Designing a minibinder against a bacterial nucleotidyltransferase domain-containing protein

A helical phenylalanine stands out in this site on the target, a bacterial nucleotidyltransferase domain-containing protein, with a leucine on one side and acidic loop residues on the other. The binder has 63 residues and three helices. All structures and binding outcomes here are computed predictions, not laboratory measurements.

Target sequence: MGNNQVVKDMSDEQVEKRIVRLAFDGDALAYREFCAKLKAGLPEGTGVALRGSVVTNKRWEDGKPFDAGGRGSSDLDVTLIGDKVMEFWNEDAFYIPGLHTKPLCDEDPGIAPALNPLREEIQILAGRPVNFQATSNFILFTRDVLFDEPYRTVIEPQKAP

Starting binder sequence: REVTDEDVLAAYARVVREHFGEEEAEAKVEKNRDLLPALKDQELRGADSPEALVEFFSSVLAR

Structure prediction before any mutation:
């Protein structure tokens, strides 16, 4: 039904319902706890967006649906938005300095080590690997508009102070 | 001002061609033709050559 609908044809509410269905088994309480833990564990004003197959229902590697390899097999790709949260990354762990970091993940936990306790807590809650990447709103917008890489903001960032 | 509108369009076209293939790239360039020059006034992180613009757009896609 909605599993094949492209993101550009979906409302924000429809995309959010997809996320809850795909990554949280339709459990809205689990999803709200996920958002609450991220908000509580991140610097004040940090935004959070989801990207990747949980949003598109299409894995970039092979075009298969989210969790096609089994329940819990697909990573949850979490984008963190804010200047303060970006400071957690080592200076050499950026694709674009100040705008777009390499992902903090199980394979590379040393690039933003202070965030691992939160990331590990979120992994338990989501029942799957969780990757943190800090990316500016400009880069997210550019990826979406120019390269069809959509995202869904689940915690709005505060504007620059 | 270090780069022209054509430079931005060409760099975008090259990256999107590599990412999506020739046919889809042509459509995306046409769709975004008017938006792309406005990016020069945005945050291109000092990309001041055709090669630097290609690198910038490629880095935008990096996972």
């Amino acid at each position: 039904m909605g599993n094949n609908q492209v993101v550009k044809d979906m409302s924000d509410e429809q995309v959010e319902k997809r996320i809850v269905r795909l990554a949280f088994d339709g459990d809205a309480l689990a999803y709200r706890e996920f958002c609450a833990k991220l908000k509580a564990g991140l610097p004040e004003g940090t935004g959070v967006a989801l990207r990747g197959s949980v949003v598109t229902n299409k894995r970039w590697e092979d075009g298969k649906p989210f969790d096609a390899g089994g329940r819990g097999s697909s990573d949850l790709d979490v984008t963190l938005i804010g200047d303060k949260v970006m400071e957690f990354w080592n200076e050499d762990a950026f694709y674009i300095p100040g705008l777009h970091t390499k992902p903090l993940c199980d394979e590379d936990p040393g690039i933003a080590p202070a965030l691992n306790p939160l990331r590990e807590e979120i992994q338990i809650l989501a029942g799957r690997p969780v990757n943190f990447q800090a990316t500016s709103n400009f880069i997210l917008f550019t990826r979406d508009v120019l390269f069809d890489e959509p995202y869904r903001t689940v915690i709005e960032p505060q504007k620059a102070p | 001002r270090e780069v022209t509108d054509e430079d931005v369009l060409a760099a975008y076209a090259r990256v999107v061609r590599e990412h999506f293939g020739e046919e889809e790239a042509e459509a995306k360039v046409e769709k975004n033709r008017d938006l792309l020059p406005a990016l020069k006034d945005q945050e291109l992180r000092g990309a001041d050559s055709p090669e630097a613009l290609v690198e910038f757009f490629s880095s935008v896609l990096a996972r």

At the start, the binder's first and third helices surround that phenylalanine, target Phe147, while its second helix lies against target Phe138 and Leu146. Each candidate makes one substitution in the parent, meaning the best binder so far.

Does R63F weaken or strengthen the association with the target? It is predicted to weaken it. At the binder's tip, Arg63 rests on target Trp60 and forms a salt bridge with Glu149. Phenylalanine keeps the backbone hydrogen bond to target Tyr95 but lies against Arg51 instead. The lost contacts seem to outweigh both new ones nearby and relief from the like charge of target Arg143.

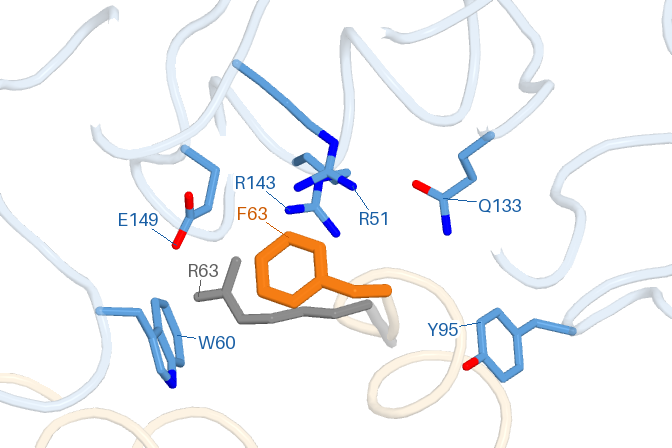
R63F, with the old side chain gray, the new one orange, and target residues including Arg51, Trp60 and Glu149 blue. The close-ups each come from a single predicted structure, whose polar contacts are dashed; the text follows the consensus of the predictions, so the two can differ.

What would you anticipate from R45W? Essentially no change in predicted binding. Arg45, in the binder's second helix, touches target Leu99 and hydrogen-bonds to the backbone of Pro97. Tryptophan keeps Leu99 and exchanges the bond for contact with target Phe138, apparently an even trade. The parent stays.

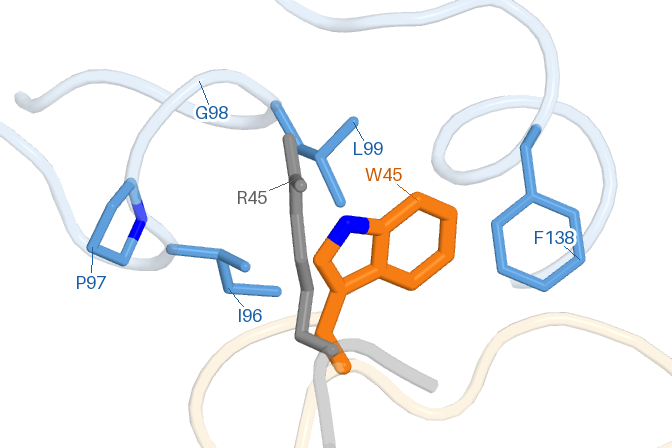
R45W beside target Pro97, Leu99 and Phe138.

Is Y12F any cause for concern? Not in this parent, where predicted binding holds steady. In the binder's first helix, either ring meets target Leu146 and Phe147, but only tyrosine can hydrogen-bond to the Leu146 backbone. Binder Lys31 and Asn32 gain bonds to the target backbone, which may compensate. Tyr12 is retained.

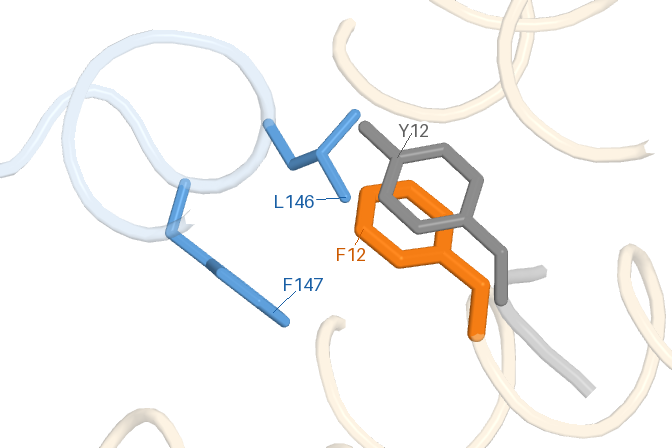
Y12F beside target Leu146 and Phe147.

Would F20L tighten or loosen the grip on the target? It tightens the modelled grip, and this candidate becomes the parent. Phe20, in the binder's first helix, leans on target Phe147, whereas leucine lies against Asp148. Neighbouring binder His19 now touches Phe147 and hydrogen-bonds to its backbone and to target Glu149. The smaller side chain plausibly gives the histidine room to reach this polar edge.

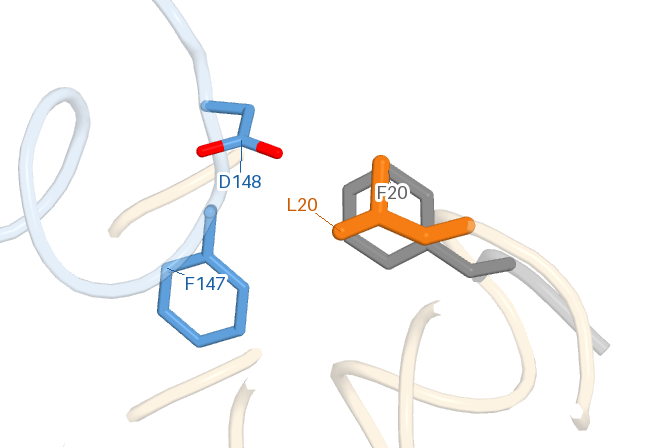
F20L beside target Phe147 and Asp148.

Judge A62T: does binding move up or down? It is predicted to drop. In the binder's tail, both alanine and threonine touch target Tyr95 and make a backbone hydrogen bond to His100. The contacts do not explain the decline, although a branched side chain may fit the tail poorly.

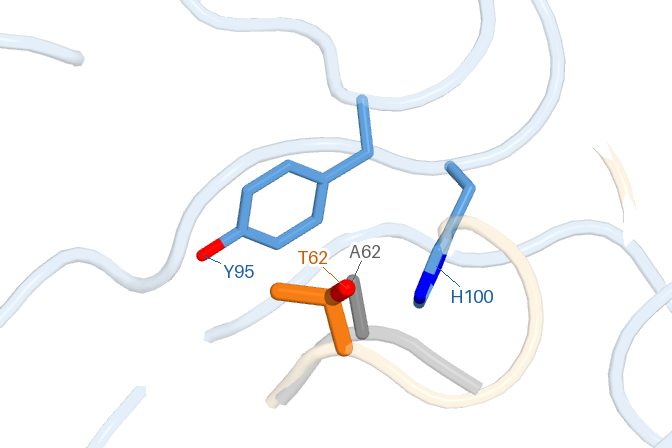
A62T beside target Tyr95 and His100.

Where does A62S land relative to the parent? On par in the predictions, so alanine stays. Serine preserves the same contacts with target Tyr95 and His100. Since its hydroxyl is tolerated, threonine's difficulty probably comes from the extra methyl group rather than from polarity.

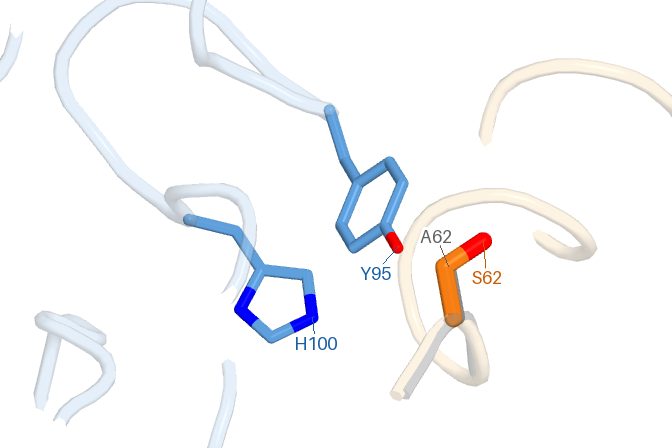
A62S beside target Tyr95 and His100.

Does F56Y strengthen or weaken the association? Neither, as modelled, and the parent is unchanged. Either ring in the binder's third helix sits against target Ile96. The added hydroxyl finds no new target partner, suggesting that the shared ring does the work.

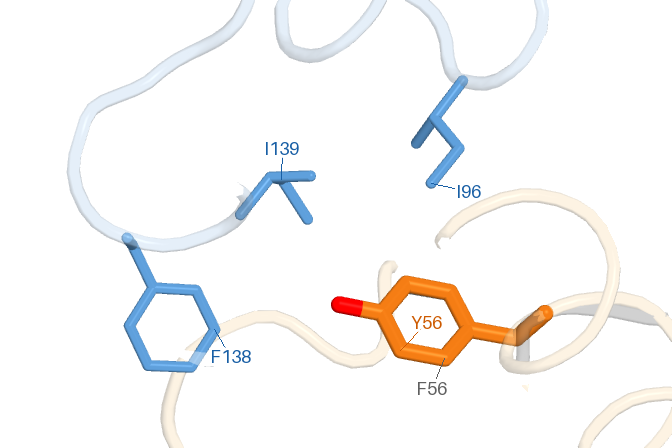
F56Y beside target Ile96, Phe138 and Ile139.

If you tried L61S, what outcome would you expect? The prediction is a decline. At the end of the binder's third helix, serine keeps leucine's contact with target Phe147 and its backbone hydrogen bond to Arg143, and nearby binder residues even gain hydrogen bonds. No lost contact accounts for the result, but a small polar side chain probably covers the aromatic ring less well.

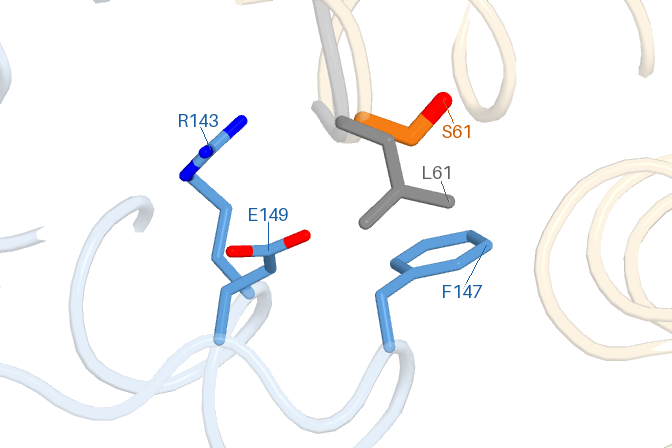
L61S beside target Arg143, Phe147 and Glu149.

Is R63L any cause for concern? Yes, binding is predicted to worsen. Leucine preserves the backbone hydrogen bond to target Tyr95 but gives up arginine's contact with Trp60. Binder Arg63 has no salt bridge in this parent, so Trp60 is the loss shared with R63F. Arginine's long side chain and flat, charged end may particularly suit that ring.

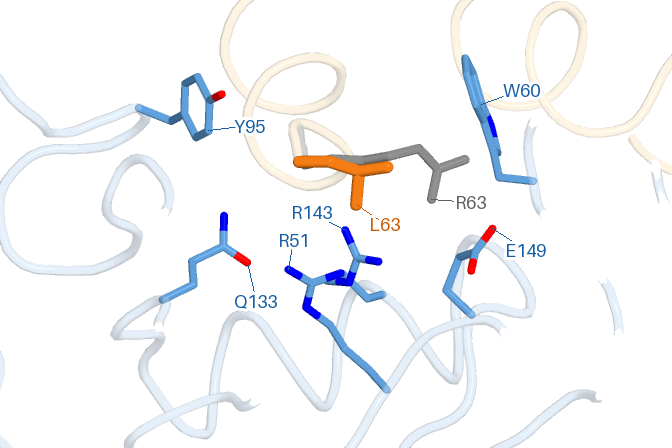
R63L beside target Trp60, Tyr95 and Arg143.

Would S59E tighten or loosen the grip? Likely neither, by the prediction, so serine remains. Glutamate touches target Tyr95 and Ile96 from the binder's third helix, just as serine does. Its charge finds no salt bridge on the target, and a new contact between binder Arg45 and target Ile96 brings no evident benefit.

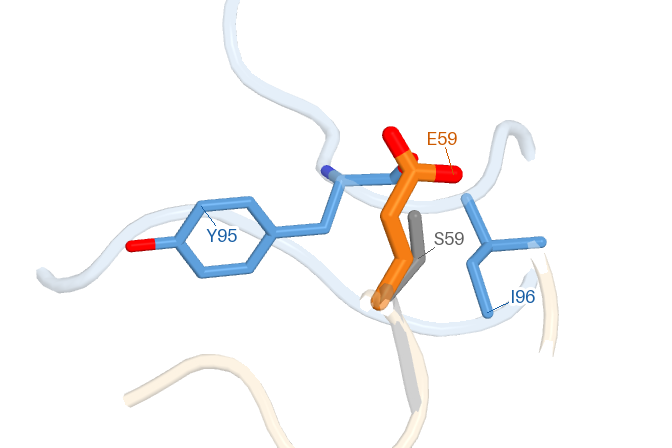
S59E beside target Tyr95 and Ile96.

Judge Y12F again, now in the parent carrying Leu20: does binding move up or down? This time it is predicted to drop. The ring still meets target Leu146 and Phe147, and the bond to the Leu146 backbone again disappears. Here no replacement bonds form, and binder Lys28 stops resting against target Asp148. That may be why the same substitution fares differently in the two parents.

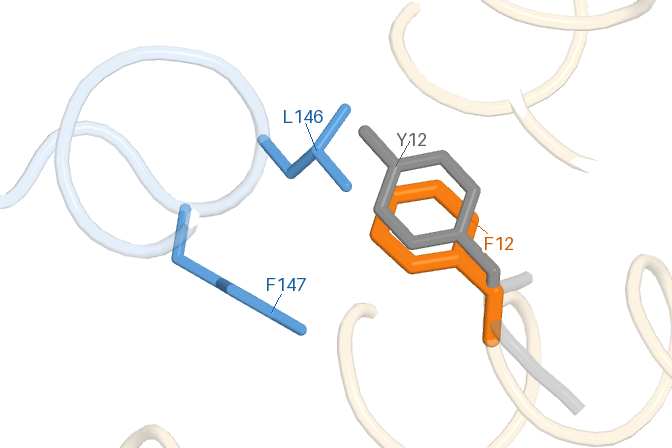
Y12F beside target Leu146 and Phe147.

Where does L61F land relative to the parent? Far below it in predicted binding. Phenylalanine keeps leucine's contacts with target Arg143 and Phe147 and extends to Glu149. Meanwhile, binder His19 loses its packing against Phe147 and Glu149 and its bond to the Phe147 backbone. The larger ring appears to crowd the histidine out.

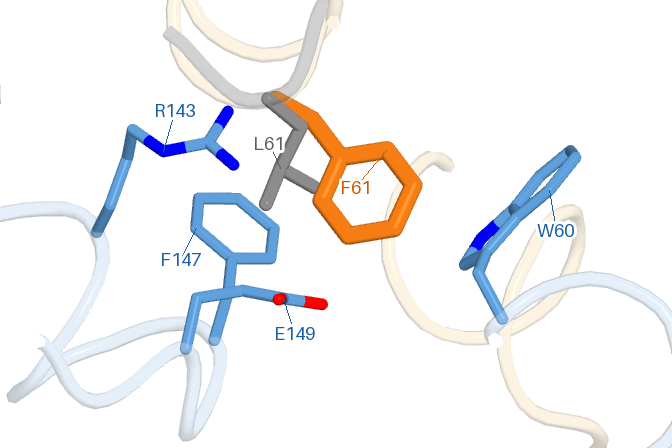
L61F beside target Arg143, Phe147 and Glu149.

Does S59A weaken or strengthen the association? It is predicted to do neither, and it is not carried forward. Alanine touches target Tyr95 and Ile96, as serine and glutamate do. With all three performing alike, binder position 59 seems to depend little on a hydroxyl or a charge.

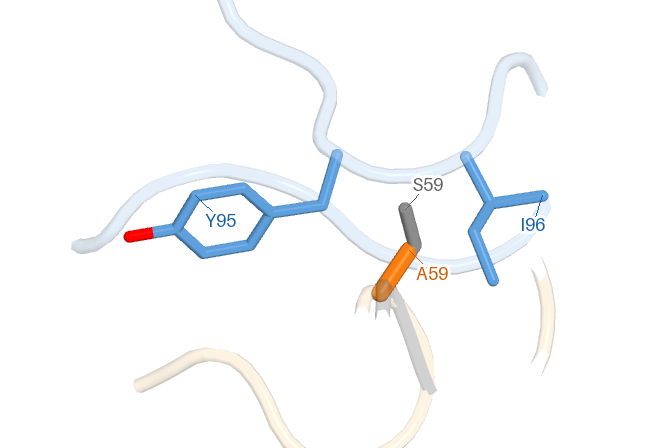
S59A beside target Tyr95 and Ile96.

What would you anticipate from Y12L? A decline in computed binding. Leucine still touches target Leu146 but loses tyrosine's hydrogen bond and its contact with Phe147. Binder Phe57 also leaves Phe147, and gains elsewhere, including binder Leu20 reaching that ring, apparently fall short. Tyrosine's reach and hydroxyl probably both help here.

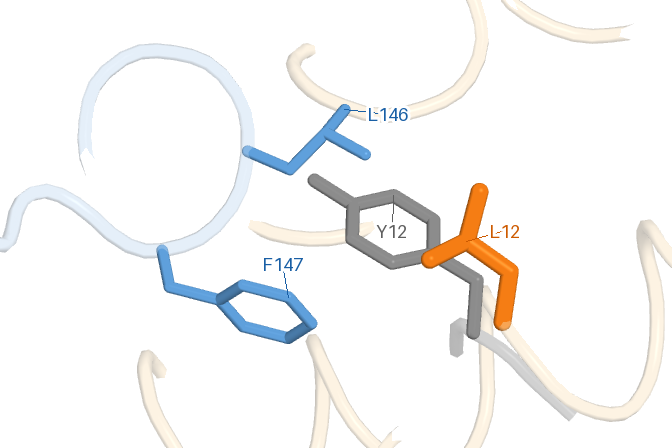
Y12L beside target Leu146 and Phe147.

Is E43F any cause for concern? No, it is predicted to enhance binding, and this candidate becomes the parent. Glu43, in the binder's second helix, places a charge beside the nonpolar ring of target Phe138. Phenylalanine touches both Phe138 and Leu146, likely a better match for this greasy patch. Among other shifts, binder Gln42 replaces Leu39 against target Phe138, and binder Phe56 reaches target Ile139.

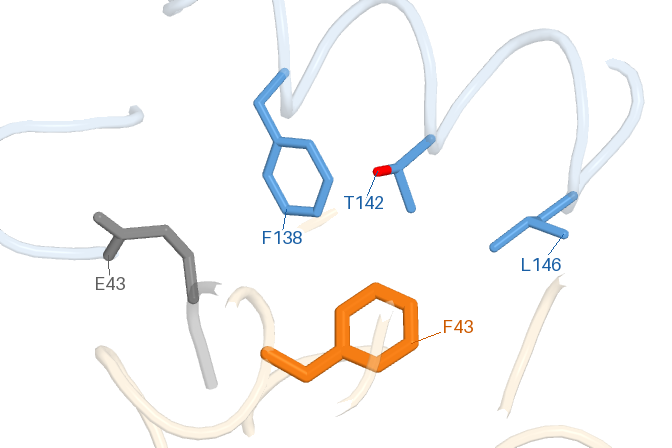
E43F beside target Phe138, Thr142 and Leu146.

Would L20Y tighten or loosen the grip? It loosens the modelled grip. Tyrosine trades leucine's contact with target Asp148 for a hydrogen bond to the Phe147 backbone, while binder His19 loses its hold on Phe147 and its bond to target Glu149. Those histidine contacts are also missing with phenylalanine at binder position 20, suggesting that an aromatic ring here gets in the way.

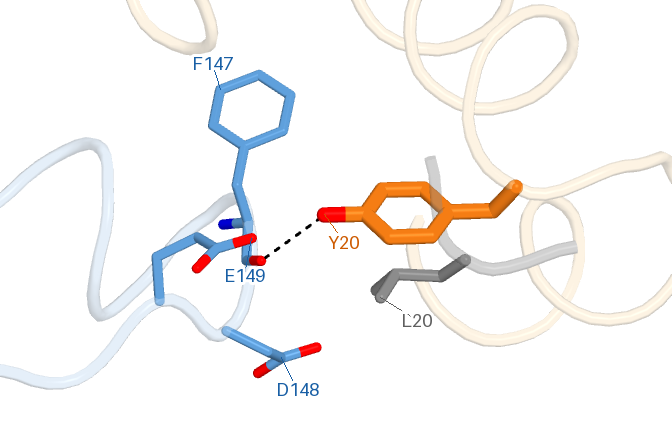
L20Y beside target Phe147, Asp148 and Glu149.

The best design overall carries F20L and E43F. It is predicted to bind far better than the start, and its interface is modelled with confidence.

Final binder sequence: REVTDEDVLAAYARVVREHLGEEEAEAKVEKNRDLLPALKDQFLRGADSPEALVEFFSSVLAR

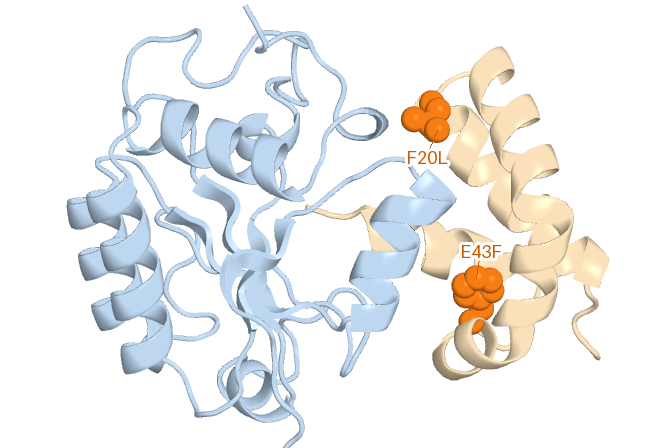
The whole final complex, with the target pale blue, the binder pale orange, and the side chains introduced by F20L and E43F as orange spheres.

The predictions favor a binder that covers the target's hydrophobic helical face with nonpolar side chains of fitting size. Binder Tyr12, Val15, Val16, Phe57, Val60 and Leu61 enclose target Phe147, while phenylalanine at binder position 43 spans target Phe138 and Leu146. Leucine suits position 61 better than serine, and far better than phenylalanine. Tyrosine is the safest choice tried at 12, where it also bonds to the target backbone.

Around the rim, the predictions favor leucine over an aromatic ring at binder position 20, apparently leaving His19 free to reach target Phe147 and Glu149. The binder's tail does best with alanine or serine at 62 and with arginine at 63, against target Trp60. Positions 45, 56 and 59 tolerate the alternatives tried. The choices to avoid are bulky rings at 20 or 61, threonine at 62, and a hydrophobic replacement for the terminal arginine.